Client: The target is polyketide cyclase from Mycobacteroides immunogenum.

Target sequence: MVSSAAVKIDAAARTVWQVLTDLHDYPIWNPLCMSAESTLALGDPITMVLANPGHGSLSRTEYICARIEERQLSWEAPSCMQSNGAVRRDHVIECLDEHSCCYRTSIVVTGTGVLDAALPKKYGALELSDFVRALKFRSELLERCAATQ

Starting binder: MKREERRRRIRDFLEELVEIMKSRLAKFFLLLLDVASGKLSSEEVKKMLKHWLKFFRESLEAFLKMLEELEEEEE

Predicted complex (target, then binder):
């Protein structure tokens, strides 16, 4: 299963990269994110606490599986012992020019039986659209503030 | 027309901010219901509100700066 979203962002790739990697600021711009912590080094964990309206909160730990400066940040939850499928999240930035880029993100679920019937809803197009919208807005806000200084 | 293009970008920025604020407000009230039912603590929701207020303040300041810049450009 694959869910994906893409958007043009009127900010430099380095600005979008800074927003994606500045985890302590996620609670400000990333809706429902209560915290995010990681070194972002390959193989290291990334732990996020997310509010889940109607259901309190949940904590999720995944592992950094790709990091290419200003181009790609990815993390994954490998299959668990019950033969659950693996989940991977990708963030990809393609520079268009000095002041704009294309941002893409995807969630890929592979394997068998790992995830409950509600998982596609949690990783559905609407949730990715909300994330992409927030990232675009934050990145363009930061770009605008830097340009006026 | 670069002035018209900048005015359009400012309008788009505000429209997007309004939609984000509406979505966050709806989520905030649902989280208050979680506090009332014991699924979240009031401290957790207060911390989220503090972050959201910071987001709104910074966004509104950026919007006002965009308007000031447009006004400072010659008539």
């Amino acid at each position: 299963m694959v869910s994906s979203a893409a958007v043009k962002i009127d900010a430099a790739a380095r600005t979008v990269w800074q927003v994606l990697t500045d985890l302590h600021d996620y609670p400000i711009w990333n809706p429902l994110c209560m915290s995010a912590e990681s070194t972002l080094a390959l193989g290291d964990p990334i732990t996020m606490v997310l509010a889940n309206p109607g259901h309190g909160s949940l904590s999720r730990t995944e592992y950094i599986c790709a990091r290419i400066e200003e181009r790609q940040l990815s993390w994954e939850a490998p299959s668990c012992m019950q033969s659950n499928g693996a989940v991977r999240r990708d963030h990809v930035i393609e520079c268009l020019d000095e002041h704009s880029c294309c941002y893409r993100t995807s969630i890929v679920v592979t394997g068998t039986g790992v995830l409950d019937a509600a998982l596609p809803k949690k990783y559905g197009a609407l949730e990715l659209s909300d994330f992409v919208r927030a990232l675009k807005f934050r990145s363009e806000l930061l770009e605008r503030c830097a340009a006026t200084q | 027309m670069k002035r018209e293009e900048r005015r359009r970008r400012i309008r788009d920025f505000l429209e997007e901010l309004v939609e984000i604020m509406k979505s966050r407000l709806a989520k905030f009230f649902l989280l208050l219901l979680d506090v009332a039912s014991g699924k979240l603590s009031s401290e957790e929701v207060k911390k989220m509100l503090k972050h959201w207020l910071k987001f709104f303040r910074e966004s509104l300041e950026a919007f006002l700066k965009m308007l000031e810049e447009l006004e400072e450009e010659e008539e």

Consultant: All structures and binding outcomes here are computed predictions, with no measurements behind them.

Client: What does R24→A + D34→N + F55→M do to the binder in the first round?

Consultant: It is predicted to bind far worse. In the parent sequence, R24 hydrogen-bonds to the target backbone at I28 and W29, D34 does so at G54 and G56, and F55 rests against target I28 and F137. The variant cannot be placed reliably, so no single loss can be blamed.

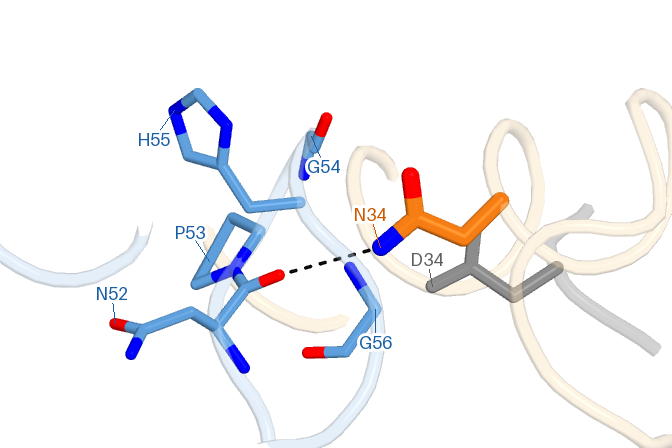
D34→N beside target G54 and G56, with the old side chain gray, the new one orange and target residues blue. Throughout, dashed lines are the polar contacts of just the one model drawn; some don't hold up in repeat predictions, and the text doesn't count them.

Client: And K27→E + F55→L + K65→A?

Consultant: Predicted affinity is lower. The smaller leucine keeps target I28 but loses F137. Glutamate 27 forms a salt bridge with target K122, yet sits near the target's negative D130, which may repel it. Binder K65 had hardly any contact to lose.

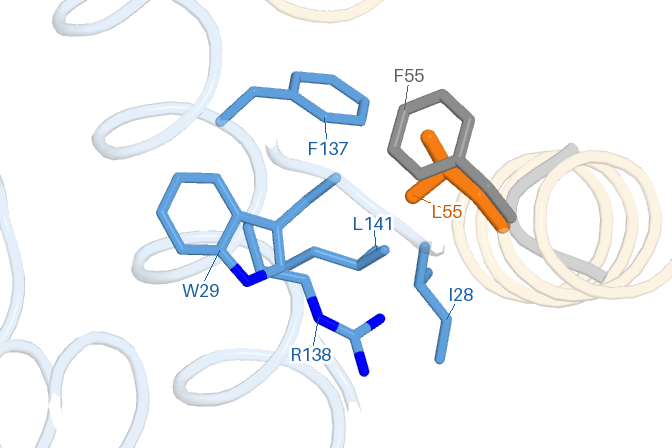
F55→L near target I28 and F137.

Client: What about R24→L + S59→I?

Consultant: That ranks lower. Leucine touches target P31, but its side chain cannot replace arginine's hydrogen bonds, a likely cost. Isoleucine 59 meets target F137, as serine did.

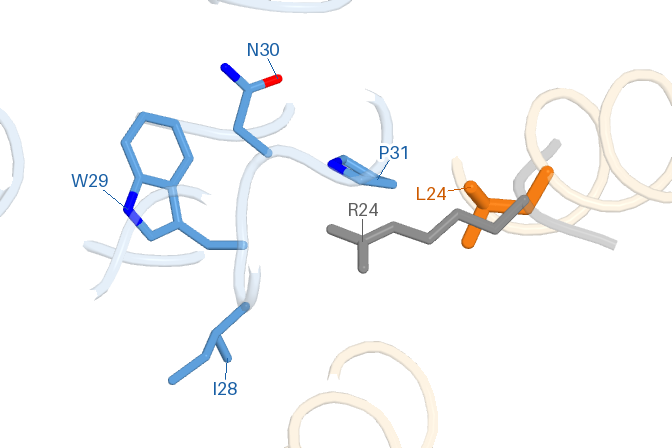
R24→L near target I28, W29 and P31.

Client: How does R24→G + E58→V + E69→A fare?

Consultant: Predicted affinity is far lower. The binder loses R24's hydrogen bonds and two salt bridges from its second helix, E58 to target R138 and E69 to target R144. Valine's new contact with target L141 apparently cannot compensate.

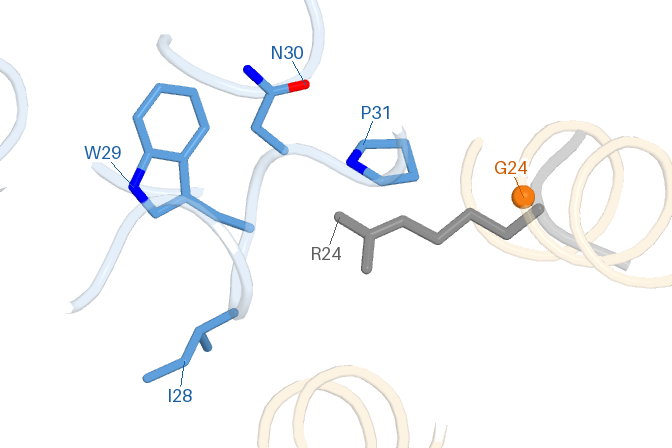
R24→G beside target I28 and W29.

Client: What happens with L40→F + F55→N?

Consultant: It is predicted to bind worse. In the binder's loop, phenylalanine keeps target G56 and S57 and adds M34 and A51. However, the small, polar asparagine loses target F137, and binder D34 loses its bond to G56, which may outweigh the extra packing.

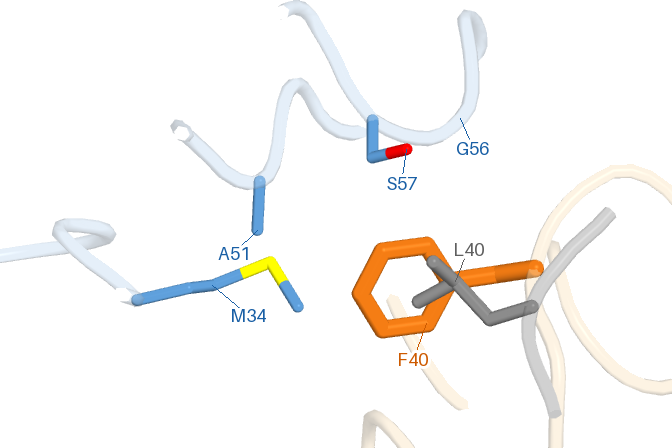
L40→F among target M34, A51, G56 and S57.

Client: And L40→K + M48→D?

Consultant: This pair ranks lower. Lysine retains target G56 but not S57, while aspartate gives up methionine's packing against target M34 and A51. A short, charged side chain probably suits that nonpolar patch poorly.

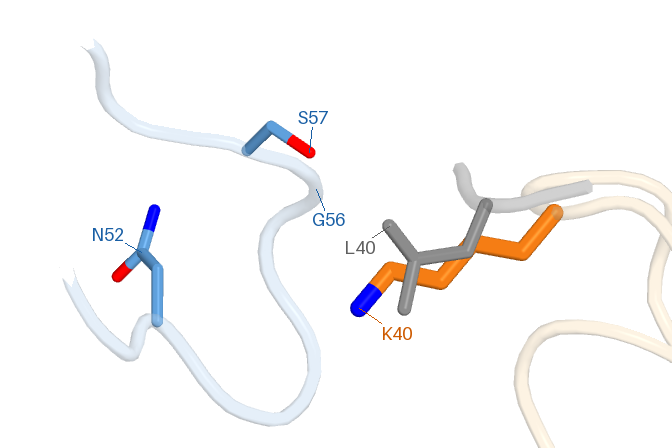
L40→K beside target G56 and S57.

Client: What of R24→K + L31→M + F55→Y?

Consultant: It ranks far lower. Lysine bonds to the target backbone at I28 but loses W29, perhaps because it lacks arginine's broad spread of donors. Methionine trades target P53 for M34, while tyrosine keeps phenylalanine's partners and adds W29. These conservative substitutions cannot be judged separately.

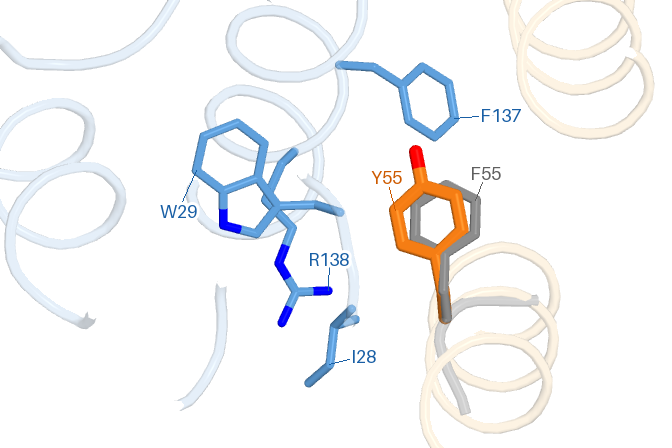
F55→Y near target I28, W29 and F137.

Client: How about R24→Y + W52→Y + E69→M?

Consultant: Predicted binding is far worse, with no dependable placement on the target. Removing R24's hydrogen bonds and E69's salt bridge is a plausible cause. Binder W52 had no stable target contact.

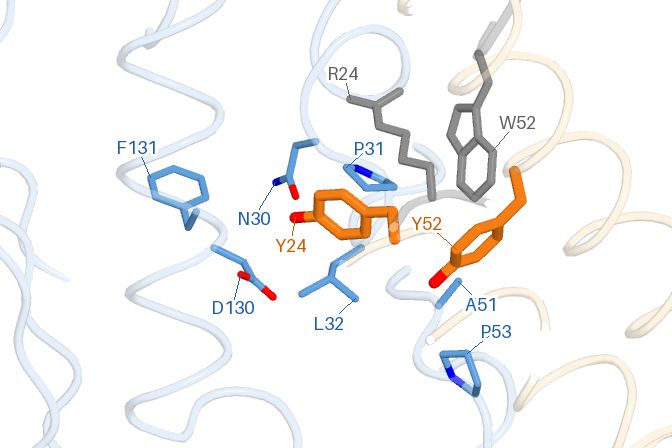
R24→Y + W52→Y with target P31, L32, P53 and D130.

Client: And a round with D34→Y + S59→W?

Consultant: Predicted affinity is far lower, and the binding arrangement is uncertain. Binder D34 held the target loop at G54 and G56, and S59 lay against target F137. Bulky rings may not fit these sites.

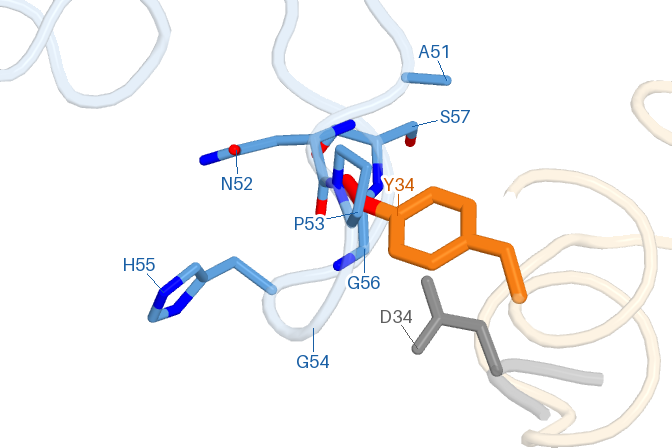
D34→Y beside the target loop around G54 and G56.

Client: What does K27→Y + W52→L give?

Consultant: It is predicted to bind better and becomes the parent sequence. Tyrosine touches target L32, as lysine did, and neither residue at binder position 52 steadily contacts the target. Elsewhere, binder I20 gains target R133, F55 gains target W29, and R24 shifts a backbone bond from W29 to P27. The helices may settle differently, but neither substitution can take the credit alone.

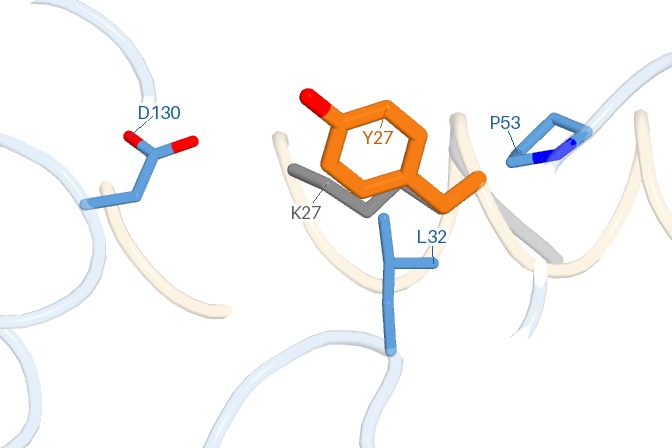
K27→Y near target L32, P53 and D130.

Client: What about E43→K + L52→H?

Consultant: It ranks below the new parent sequence. Neither position steadily touches the target before or after, so direct contacts don't explain this. Binder F55 loses target W29, possibly through altered packing within the binder.

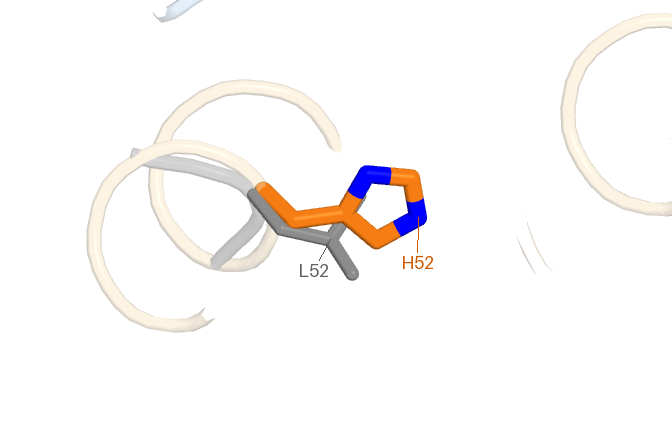
L52→H, with no target residue close enough to draw.

Client: And E16→G + Y27→K + S59→G?

Consultant: Predicted affinity is higher, and all three carry forward. The restored lysine still touches target L32 and now forms salt bridges with E127 and D130. That may outweigh losing binder E16's salt bridge to target R133. Both glycines only graze target F137, and their own contributions are unclear.

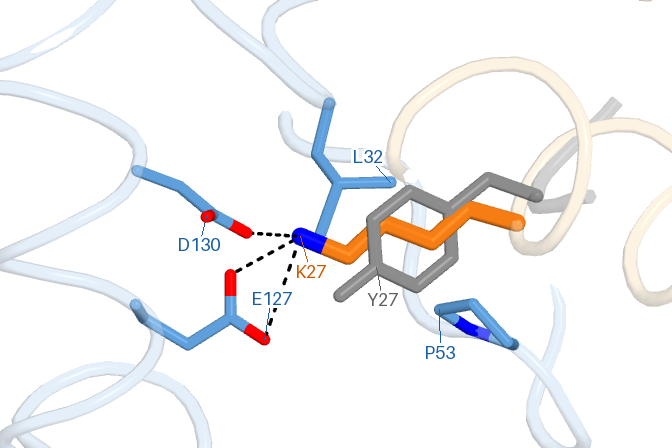
Y27→K near target L32, E127 and D130.

Client: How does E58→L + A62→V + L64→I do?

Consultant: It is predicted to bind far worse. Leucine 58 exchanges the salt bridge to target R138 for contact with L141, valine packs against target L141 and R144, and position 64 stays off the interface. Nonpolar contact seems a poor replacement for that charge pair, though binder R24 also loses its bond to target P27.

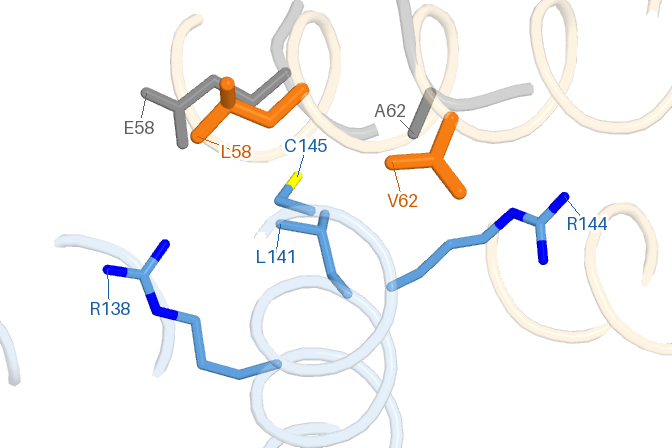
E58→L + A62→V near target R138, L141 and R144.

Client: What comes of I20→E + E44→R + E69→L?

Consultant: That ranks far lower. Glutamate 20 gains a salt bridge to target R133, but puts a charge against nonpolar A134 and F137. Arginine keeps target M34 and adds V49, while leucine touches target T148 instead of pairing with R144. Binder S23 also loses a hydrogen bond to target D130. Charge burial and lost polar contacts could both contribute.

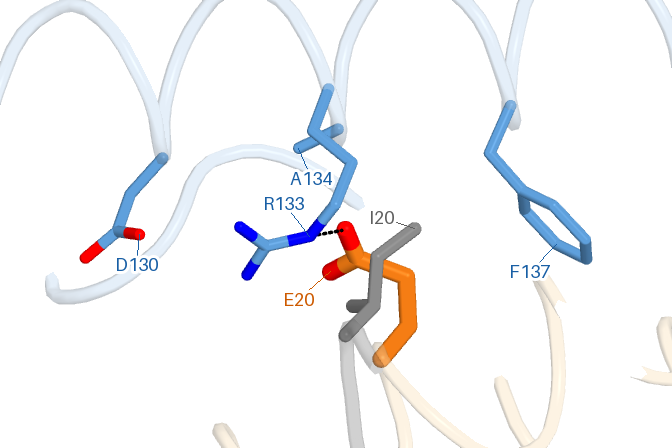
I20→E beside target R133, A134 and F137.

Client: And L17→F + G59→S?

Consultant: Predicted affinity is lower. Phenylalanine meets target F137, as leucine did, and serine touches it more than glycine did. Crowding around that ring is possible, but the contacts offer no clear explanation.

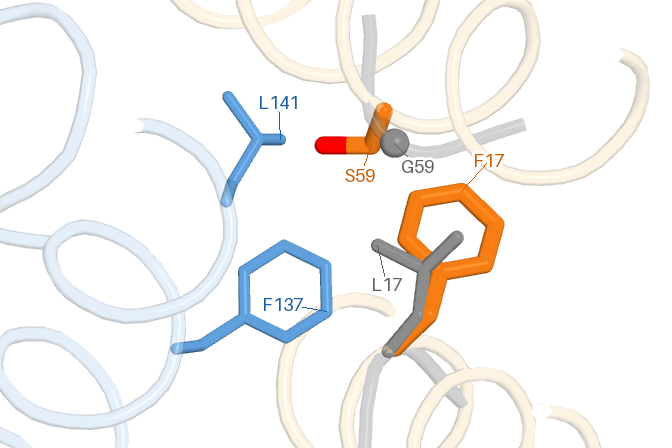
L17→F + G59→S near target F137 and L141.

Client: What about L17→N + S23→R + F55→N?

Consultant: The design ranks far lower and has no trustworthy modelled complex. Binder L17 and F55 both packed against target F137, so making them polar probably undermines that hydrophobic cluster. The serine that bonded to target D130 is gone too.

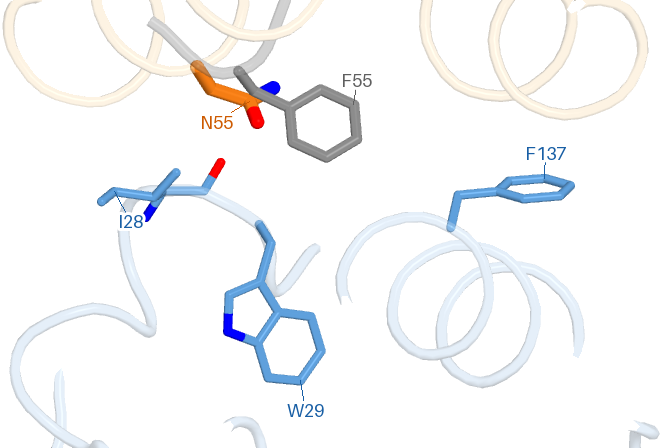
F55→N near target I28, W29 and F137.

Client: And F55→Y + E58→Q + M66→L?

Consultant: It is predicted to bind far worse. Tyrosine keeps target I28, W29 and F137, although its hydroxyl may be awkward there. Glutamine replaces the salt bridge to target R138 with a hydrogen bond, and leucine loses methionine's contact with target R144. Any of these could matter.

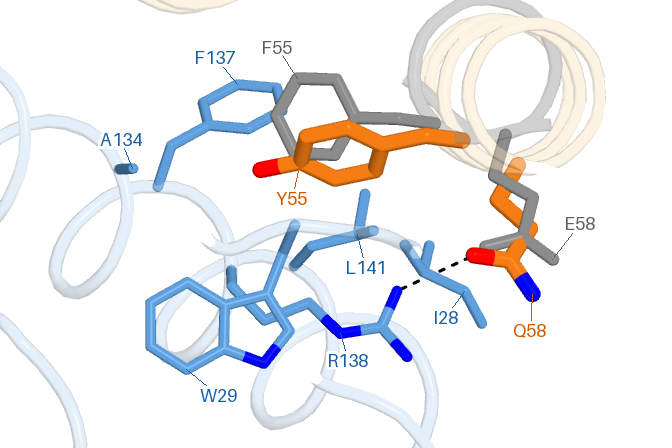
F55→Y + E58→Q near target I28, W29, F137 and R138.

Client: Which design ranks highest overall?

Consultant: The parent sequence carrying E16→G + W52→L + S59→G, with position 27 back to lysine. It is predicted to bind far better than the start, with a confidently modelled interface.

Final binder: MKREERRRRIRDFLEGLVEIMKSRLAKFFLLLLDVASGKLSSEEVKKMLKHLLKFFREGLEAFLKMLEELEEEEE

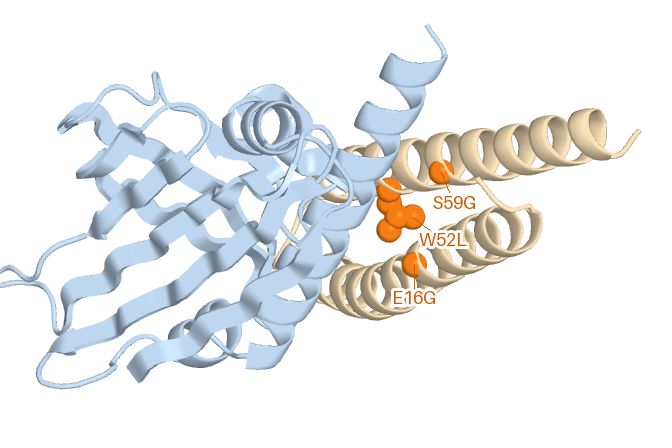
The whole final complex, with the target pale blue, the binder pale orange and side chains that differ from the start as orange spheres.

Client: So what does this target want from a binder?

Consultant: Substitutions came in groups, so individual preferences are inferences. The predictions favor a hydrophobic center, with binder F13, L17, I20 and F55 around target F137, and F55 also reaching I28 and W29. Nonpolar binder L31 and M48 cover the target patch of M34, A51 and P53.

Around these, they favor specific polar partners. Binder R24 and D34 hydrogen-bond to the target backbone, K27 pairs with target E127 and D130, and E58 and E69 pair with target R138 and R144. Leucine at 52 and glycine at 16 and 59 accompany the best ranking while contributing little direct contact.

They disfavor replacing binder R24 or F55, putting polar groups against the nonpolar patches, adding bulk at 59, and trading the second helix's salt bridges for hydrophobic contact.